# Mutating a nanobody against a bacterial glutaredoxin-like protein

The target, a bacterial glutaredoxin-like protein: MKPIALFTLPNCKWCKEVIFYLKSKNLKYNLIDLSKNKQALIDCQKHCSGAPVLLIGNKWICGFDKNKINKELGIK

The starting nanobody, numbered sequentially along its chain: EVQLVESGGGVVQPGGSLRLSCAASGSIFNINDMAWYRQAPGKQRELVALIGSDGGTASADSVKGRFTISRVNAKDTVYLQMNSLRPEDTALYYCYMDERIGTRLYEYWGQGTLVTVSS

Predicted starting complex, target first:
């Protein structure tokens, strides 16, 4: 199973929707709070303009893009 | 250790309402995500609603508009307000909390509270 990193910010509506989606599929993920990790924030800003951000394997996914998430995880 | 105790389950008629409560102890409640899951007889357990420490929420499409999750950090308690109940909402409802310490995820479950929707 590819590792999943989920990068979030406080008061982020779509971050909760991504968490719900992952939990509903029984997928484990590492949660990184960007408000508490400046290096992670810098790294995310190189790839995406806002939260949520996912890193699945080596692929960066910006926002709650269900099609891209499912593709990287092999979910139909 | 961490304990989650649900209450508020019961038997109601279709269209009725119930409010479930989950009291948490032995943990840092205010920094953890809390959730409600349910399991109907013969079915897999499913996520119903979640609430983050910041108060942000998400819920299953099947319950949107009918169920509302909330939390009161001063009481270490999460609630599930269930309105417009339907027979398909009949299930054992579980309170859930996870705790992330470093790279490790620890999951905690309550014993469940039974909700039965029938006339």
């Amino acid at each position: 199973m590819k590792p999943i990193a989920l990068f979030t910010l406080p008061n982020c509506k779509w971050c909760k929707e991504v968490i719900f989606y992952l939990k509903s599929k029984n997928l484990k993920y590492n949660l990184i709070d960007l408000s508490k990790n400046k290096q992670a924030l810098i790294d995310c800003q190189k790839h995406c303009s806002g939260a949520p951000v996912l890193l699945i394997g080596n692929k960066w996914i910006c926002g709650f893009d269900k099609n891209k998430i499912n593709k990287e995880l092999g979910i139909k | 250790e961490v304990q989650l105790v649900e209450s508020g389950g019961g038997v109601v008629q279709p269209g009725g309402s119930l409010r479930l409560s989950c009291a948490a102890s032995g943990s840092i409640f205010n920094i953890n995500d809390m959730a409600w899951y349910r399991q109907a007889p013969g079915k897999q357990r499913e996520l119903v609603a979640l609430i983050g420490s910041d108060g942000g929420t998400a819920s299953a499409d099947s319950v949107k508009g009918r169920f509302t999750i909330s939390r009161v950090n001063a009481k270490d308690t999460v609630y599930l307000q269930m309105n417009s109940l339907r027979p398909e909402d009949t299930a054992l409802y579980y309170c859930y909390m996870d705790e992330r310490i470093g790279t490790r995820l620890y999951e905690y479950w309550g014993q469940g509270t039974l909700v039965t929707v029938s006339s």

All structures and binding outcomes here are computational predictions, and none comes from an assay.

## 1. D33L

Under D33L, predicted binding was far worse. In the parent sequence, D33 of CDR1 only grazed target I19, and with leucine the nanobody could not be placed reliably. The mutation removed a negative charge, but that faint contact did not explain so large a loss.

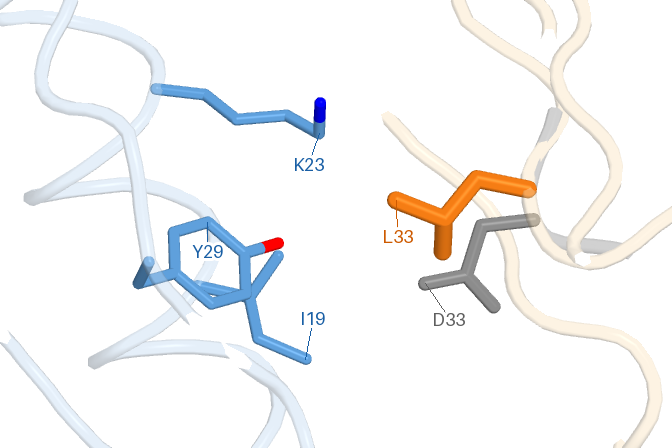
D33L near target I19, K23 and Y29, with the old side chain gray, the new one orange and target residues blue. Throughout, dashed lines are the polar contacts of just the one model drawn; the text goes by what most predictions agree on, which may be fewer bonds.

## 2. D33V and A58L

The computed outcome of D33V with A58L was a loss of binding. V33 reached target K23, while L58 in CDR2 kept alanine's contacts with target K16 and F20 and added E17. Contacts formed elsewhere too, but binder D54 lost its hydrogen bond to the target's N11 backbone, which may have outweighed the gains.

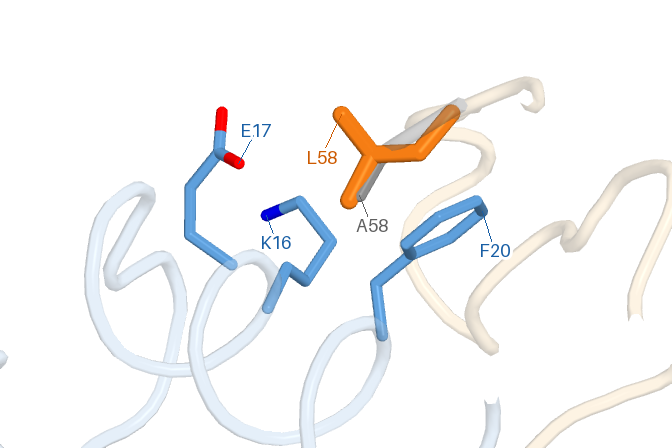
A58L beside target K16, E17 and F20.

## 3. L50P, D54G and Y96W

According to the structural model, L50P, D54G and Y96W together greatly decreased binding, leaving no dependable pose. In CDR2, L50 had rested against target I19 and F20, and D54 had bonded to target N11 and K16. Y96 of CDR3 had merely brushed target K23. Lost hydrophobic packing and lost polar bonds could both have contributed.

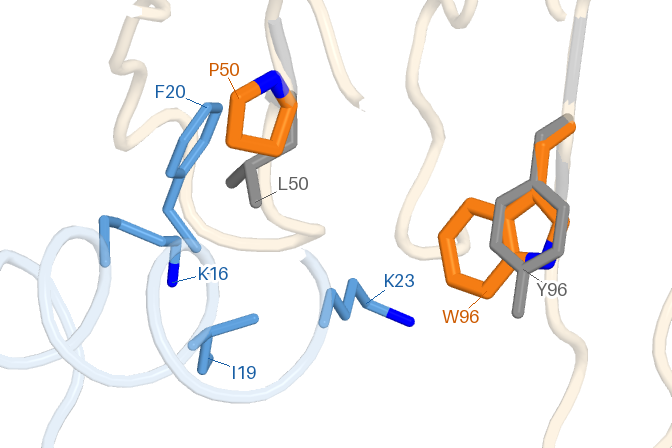
L50P and Y96W laid onto the parent's pose, near target K16, I19, F20 and K23.

## 4. A58Q

Of the parent sequence and the A58Q mutant, the better predicted binder was the parent, by far. Alanine's methyl group had sat against target K16 and F20, whereas glutamine gave no clear docking arrangement. A longer, polar side chain probably suited this spot beside an aromatic ring poorly.

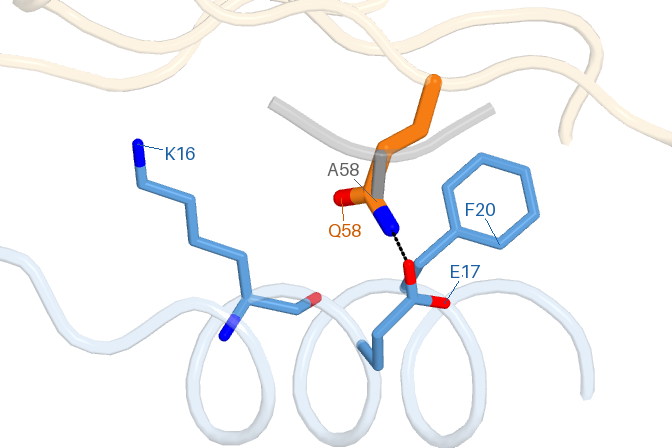
A58Q beside target K16, E17 and F20.

## 5. G52S and A58Y

With G52S and A58Y, modelled engagement with the target faded sharply, and no convincing complex emerged. G52 in CDR2 had skimmed target K16, which binder A58 also touched. Enlarging both small residues may have crowded the target helix.

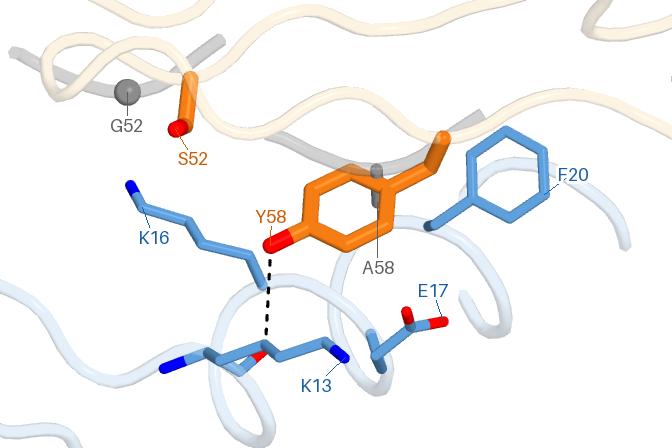
A58Y and G52S near target K13, K16, E17 and F20.

## 6. D54F

Under D54F, computed binding was much worse, and the pose became uncertain. Aspartate had made a hydrogen bond to the backbone of target N11 and a salt bridge with target K16. A phenyl ring can make neither, suggesting that these polar links helped anchor CDR2.

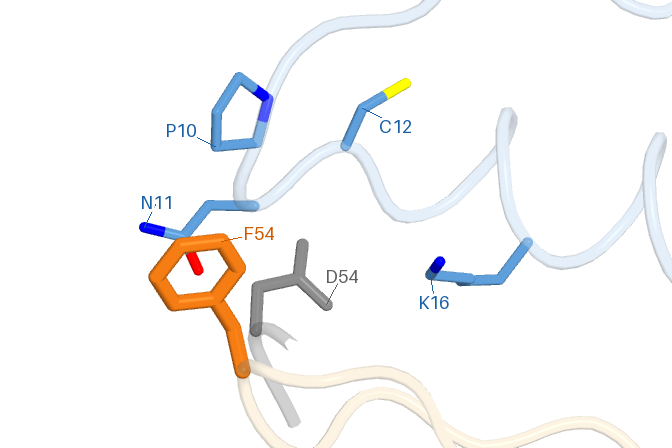
D54F near target P10, N11, C12 and K16.

## 7. G52P, D54E and Y96F

The predicted outcome of G52P, D54E and Y96F was a large loss of binding, without a settled pose. Glutamate kept the charge of D54 but may have been too long to meet target N11 in the same way. Proline's rigidity near target K16, or the missing hydroxyl near target K23, could also have mattered.

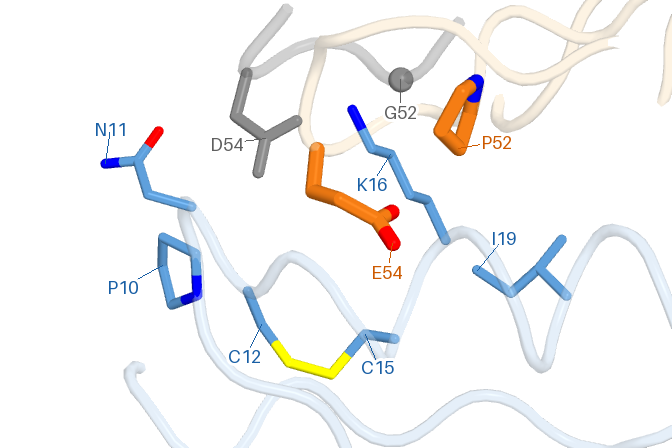
D54E and G52P near target N11, C12, K16 and I19.

## 8. A58V, L105G and E107N

According to the model, A58V, L105G and E107N strongly decreased binding and left the placement unresolved. In CDR3, E107 had formed a salt bridge with target K28, which binder L105 touched lightly. Asparagine removed that charge, while valine added branching where alanine had met target K16 and F20. Their effects could not be separated.

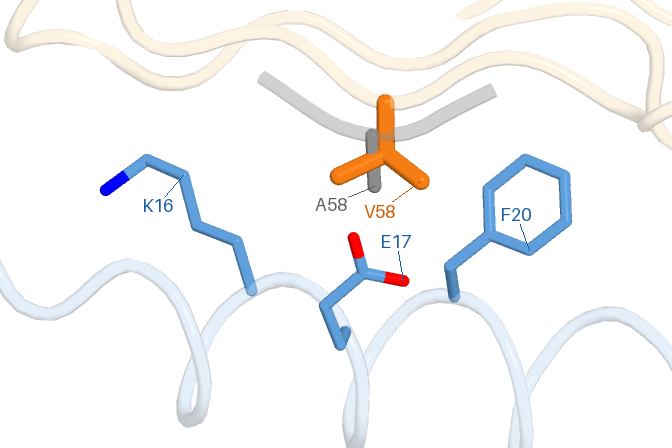
A58V beside target K16, E17 and F20.

## 9. Y96L, D98Y and L105P

Between the parent sequence and the mutant carrying Y96L, D98Y and L105P, the prediction heavily favored the parent. Binder D98 had paired with target K23, whereas binder Y96 and L105 had made only marginal contact. Losing the salt bridge or reshaping CDR3 with proline might explain why no reliable complex appeared.

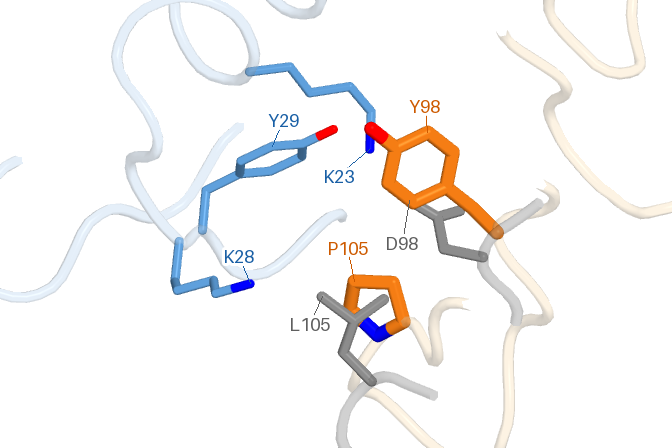
D98Y and L105P laid onto the parent's pose, near target K23, K28 and Y29.

## 10. S59D, D98E and R100Y

With S59D, D98E and R100Y, predicted engagement intensified. Position 59 in CDR2 still only grazed target F20, and E98 preserved the salt bridge to target K23. In CDR3, Y100 kept arginine's packing against target L31 but gave up both the packing and the backbone hydrogen bond with target Y29. These contacts did not explain the gain. This mutant became the parent sequence.

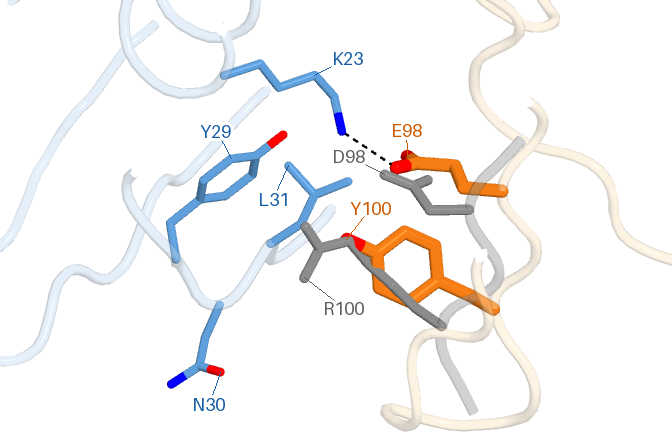
R100Y and D98E near target K23, Y29 and L31.

## 11. D54S

Under D54S, expected binding was far worse, with no trustworthy pose. In the new parent, D54 still formed its hydrogen bond to the target's N11 backbone. Serine can form hydrogen bonds too, but it probably lacked the reach or charge needed here.

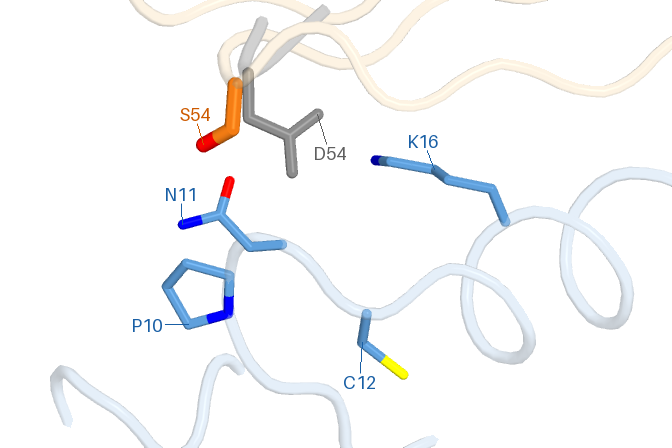
D54S near target P10, N11, C12 and K16.

## 12. L50F, G56W and D59V

The modelled outcome of L50F, G56W and D59V was a large loss of binding. F50 kept target F20 but traded I19 for K23, W56 in CDR2 lay across target K16, E17 and F20, and V59 stayed peripheral. The nanobody shifted, gaining a backbone hydrogen bond between its R45 and target N26, but its D54 lost the bond to target N11 and its A58 left target K16. The larger rings may have displaced CDR2.

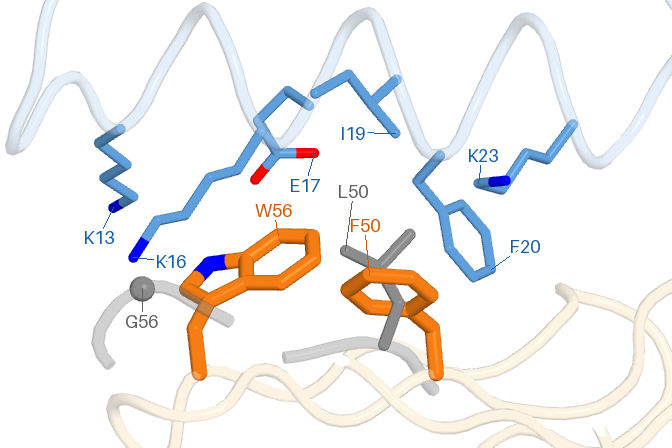
L50F and G56W near target K16, E17, I19, F20 and K23.

## 13. A58N

According to the structural model, A58N greatly decreased binding. Alanine's packing against target K16 and F20 gave way to an undefined pose. As with glutamine, a larger polar amide seemed a poor replacement for a methyl group.

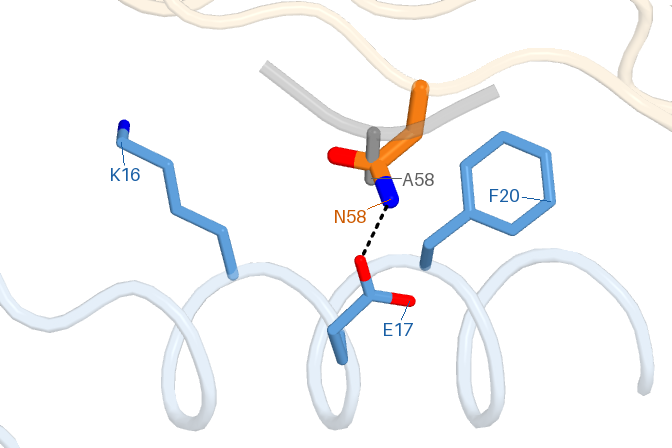
A58N beside target K16, E17 and F20.

## 14. D33S, D54E and Y100K

Of the parent sequence and the mutant with D33S, D54E and Y100K, the parent was predicted to bind far better. In that parent, D33 had a salt bridge with target K16, D54 bonded to target N11, and Y100 leaned on target L31. The mutant altered all these partners and could not be docked with confidence, so no single cause stood out.

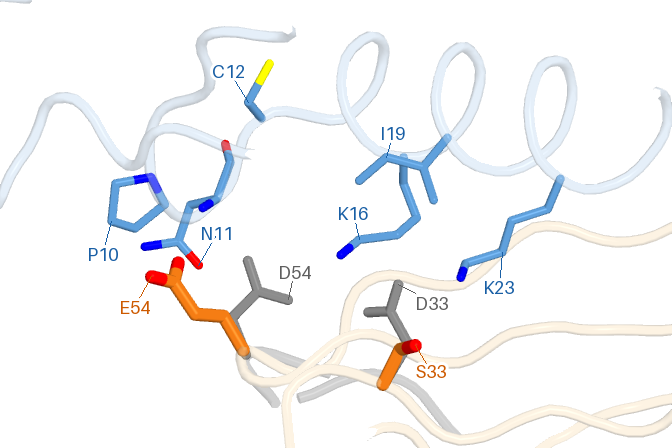
D54E and D33S laid onto the parent's pose, near target N11, K16, I19 and K23.

## 15. D33L

The D33L mutant's computed engagement intensified. Leucine gave up the salt bridge to target K16 and packed against target K23, presumably along its hydrocarbon stem. In the binder framework, A60 gained contact with target F20 while L47 lost target K23.

The same mutation had been very damaging in mutant 1, so its effect depended on the background, which now included S59D, D98E and R100Y. D33L was carried forward.

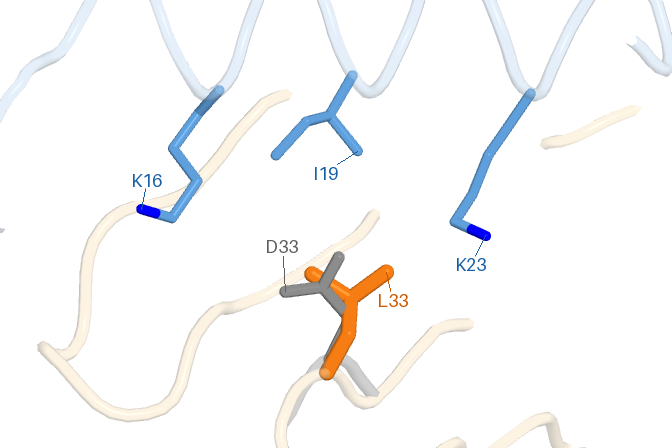
D33L near target K16, I19 and K23.

## 16. G56W, D59W and E98W

Under G56W, D59W and E98W, predicted binding was much worse, and no credible pose remained. Binder G56 and D59 had just brushed target K16 and F20, respectively, while E98 had held the salt bridge to target K23. Added bulk and lost charge pairing were both plausible causes.

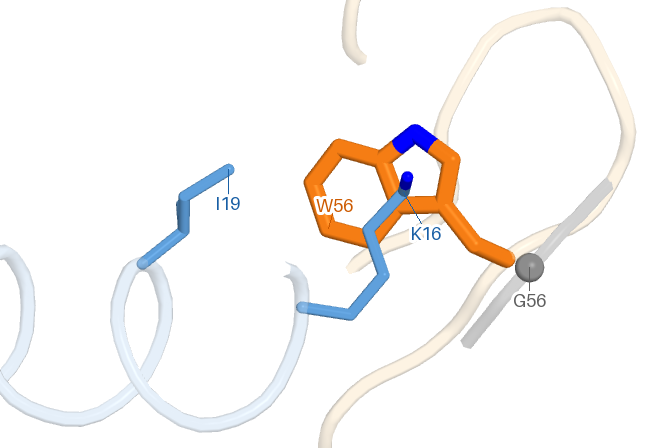
G56W laid onto the parent's pose, near target K16 and I19.

## 17. L33F and D54N

The computed outcome of L33F with D54N was a steep loss of binding, with the placement in doubt. In this parent, D54 both bonded to target N11 and paired with target K16. Asparagine kept its size but not its charge, and phenylalanine may also have fitted less well than leucine against target K23.

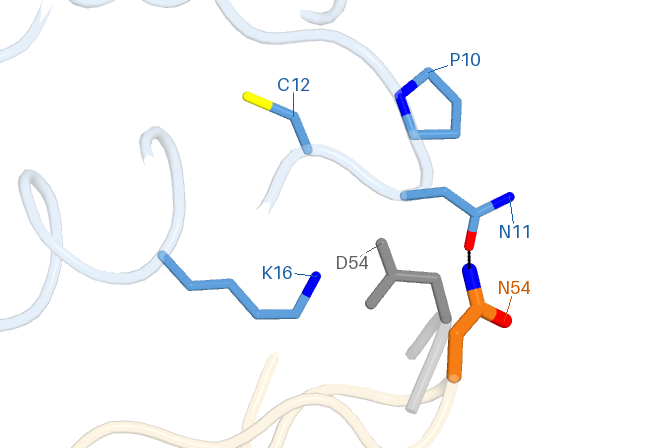
D54N near target P10, N11, C12 and K16.

## 18. F29Y and G56V

According to the model, F29Y with G56V increased binding. Position 29 in CDR1 made no lasting target contact before or after. V56 nestled against target N11, K13 and K16, where glycine had scarcely reached K16, and binder D54 gained packing against target N11. Valine's compact bulk seemed the likelier contributor, although it was never tested alone. Both mutations entered the parent sequence.

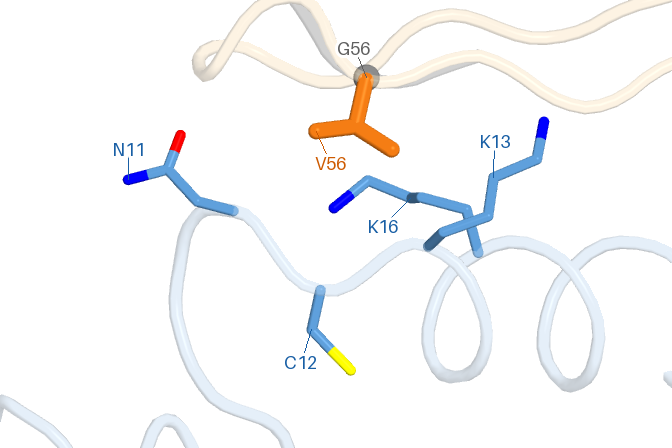
G56V near target N11, K13 and K16.

## 19. N32V and D54N

Between the parent sequence and the mutant with N32V and D54N, the parent was by far the better predicted binder. Position 32 in CDR1 lost its faint contact with target L31. N54 rested against target P10, without aspartate's hydrogen bond to N11 or salt bridge to K16. Binder L33 gained packing against target K16, apparently too little to compensate.

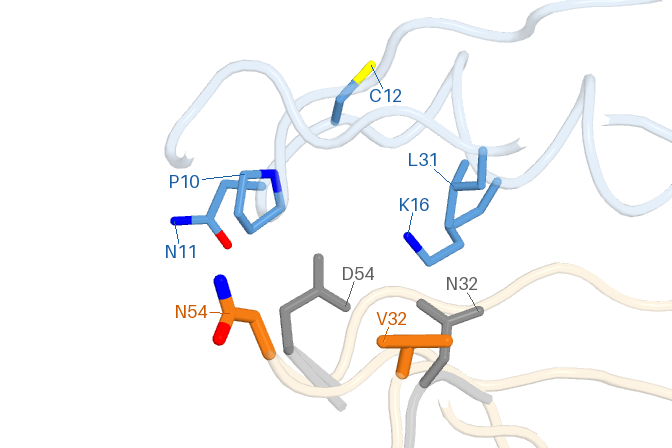
D54N and N32V near target P10, N11, K16 and L31.

## The best design and what the target favors

Mutant 18 was the best overall, with predicted binding far better than that of the starting nanobody. It carried F29Y, D33L, G56V, S59D, D98E and R100Y, and its interface was modelled with confidence.

Final sequence: EVQLVESGGGVVQPGGSLRLSCAASGSIYNINLMAWYRQAPGKQRELVALIGSDGVTADADSVKGRFTISRVNAKDTVYLQMNSLRPEDTALYYCYMEEYIGTRLYEYWGQGTLVTVSS

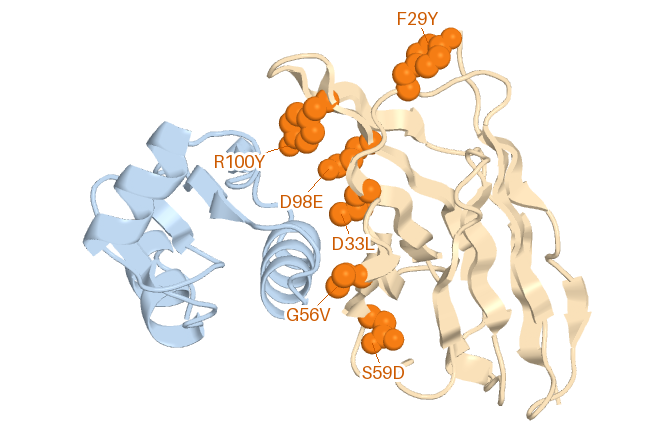
The final complex, with the target pale blue, the binder pale orange and side chains that differ from the start as orange spheres.

The predictions favored aspartate at binder position 54, linking the target's N11 backbone and K16. Every mutant that replaced it fared far worse, although only phenylalanine and serine were tested alone. They also favored designs with an acidic residue at position 98 facing target K23, which in the final complex also formed a hydrogen bond with binder Y96.

Around these polar links, the preferred side chains were small or medium-sized and nonpolar. Binder L47, L50, A58 and A60 gathered around target F20, and V56 lay against target N11, K13 and K16. Leucine at position 33 met target K23 but helped only in the later background. Further along, the binder's aromatic Y100 covered target L31.

The predictions argued against replacing D54 or enlarging A58. With less certainty, because such mutations came in groups, they also argued against prolines in the binding loops and large aromatic rings at positions 50 and 56. Added contacts did not improve predicted binding in any mutant that lost the hydrogen bond to target N11.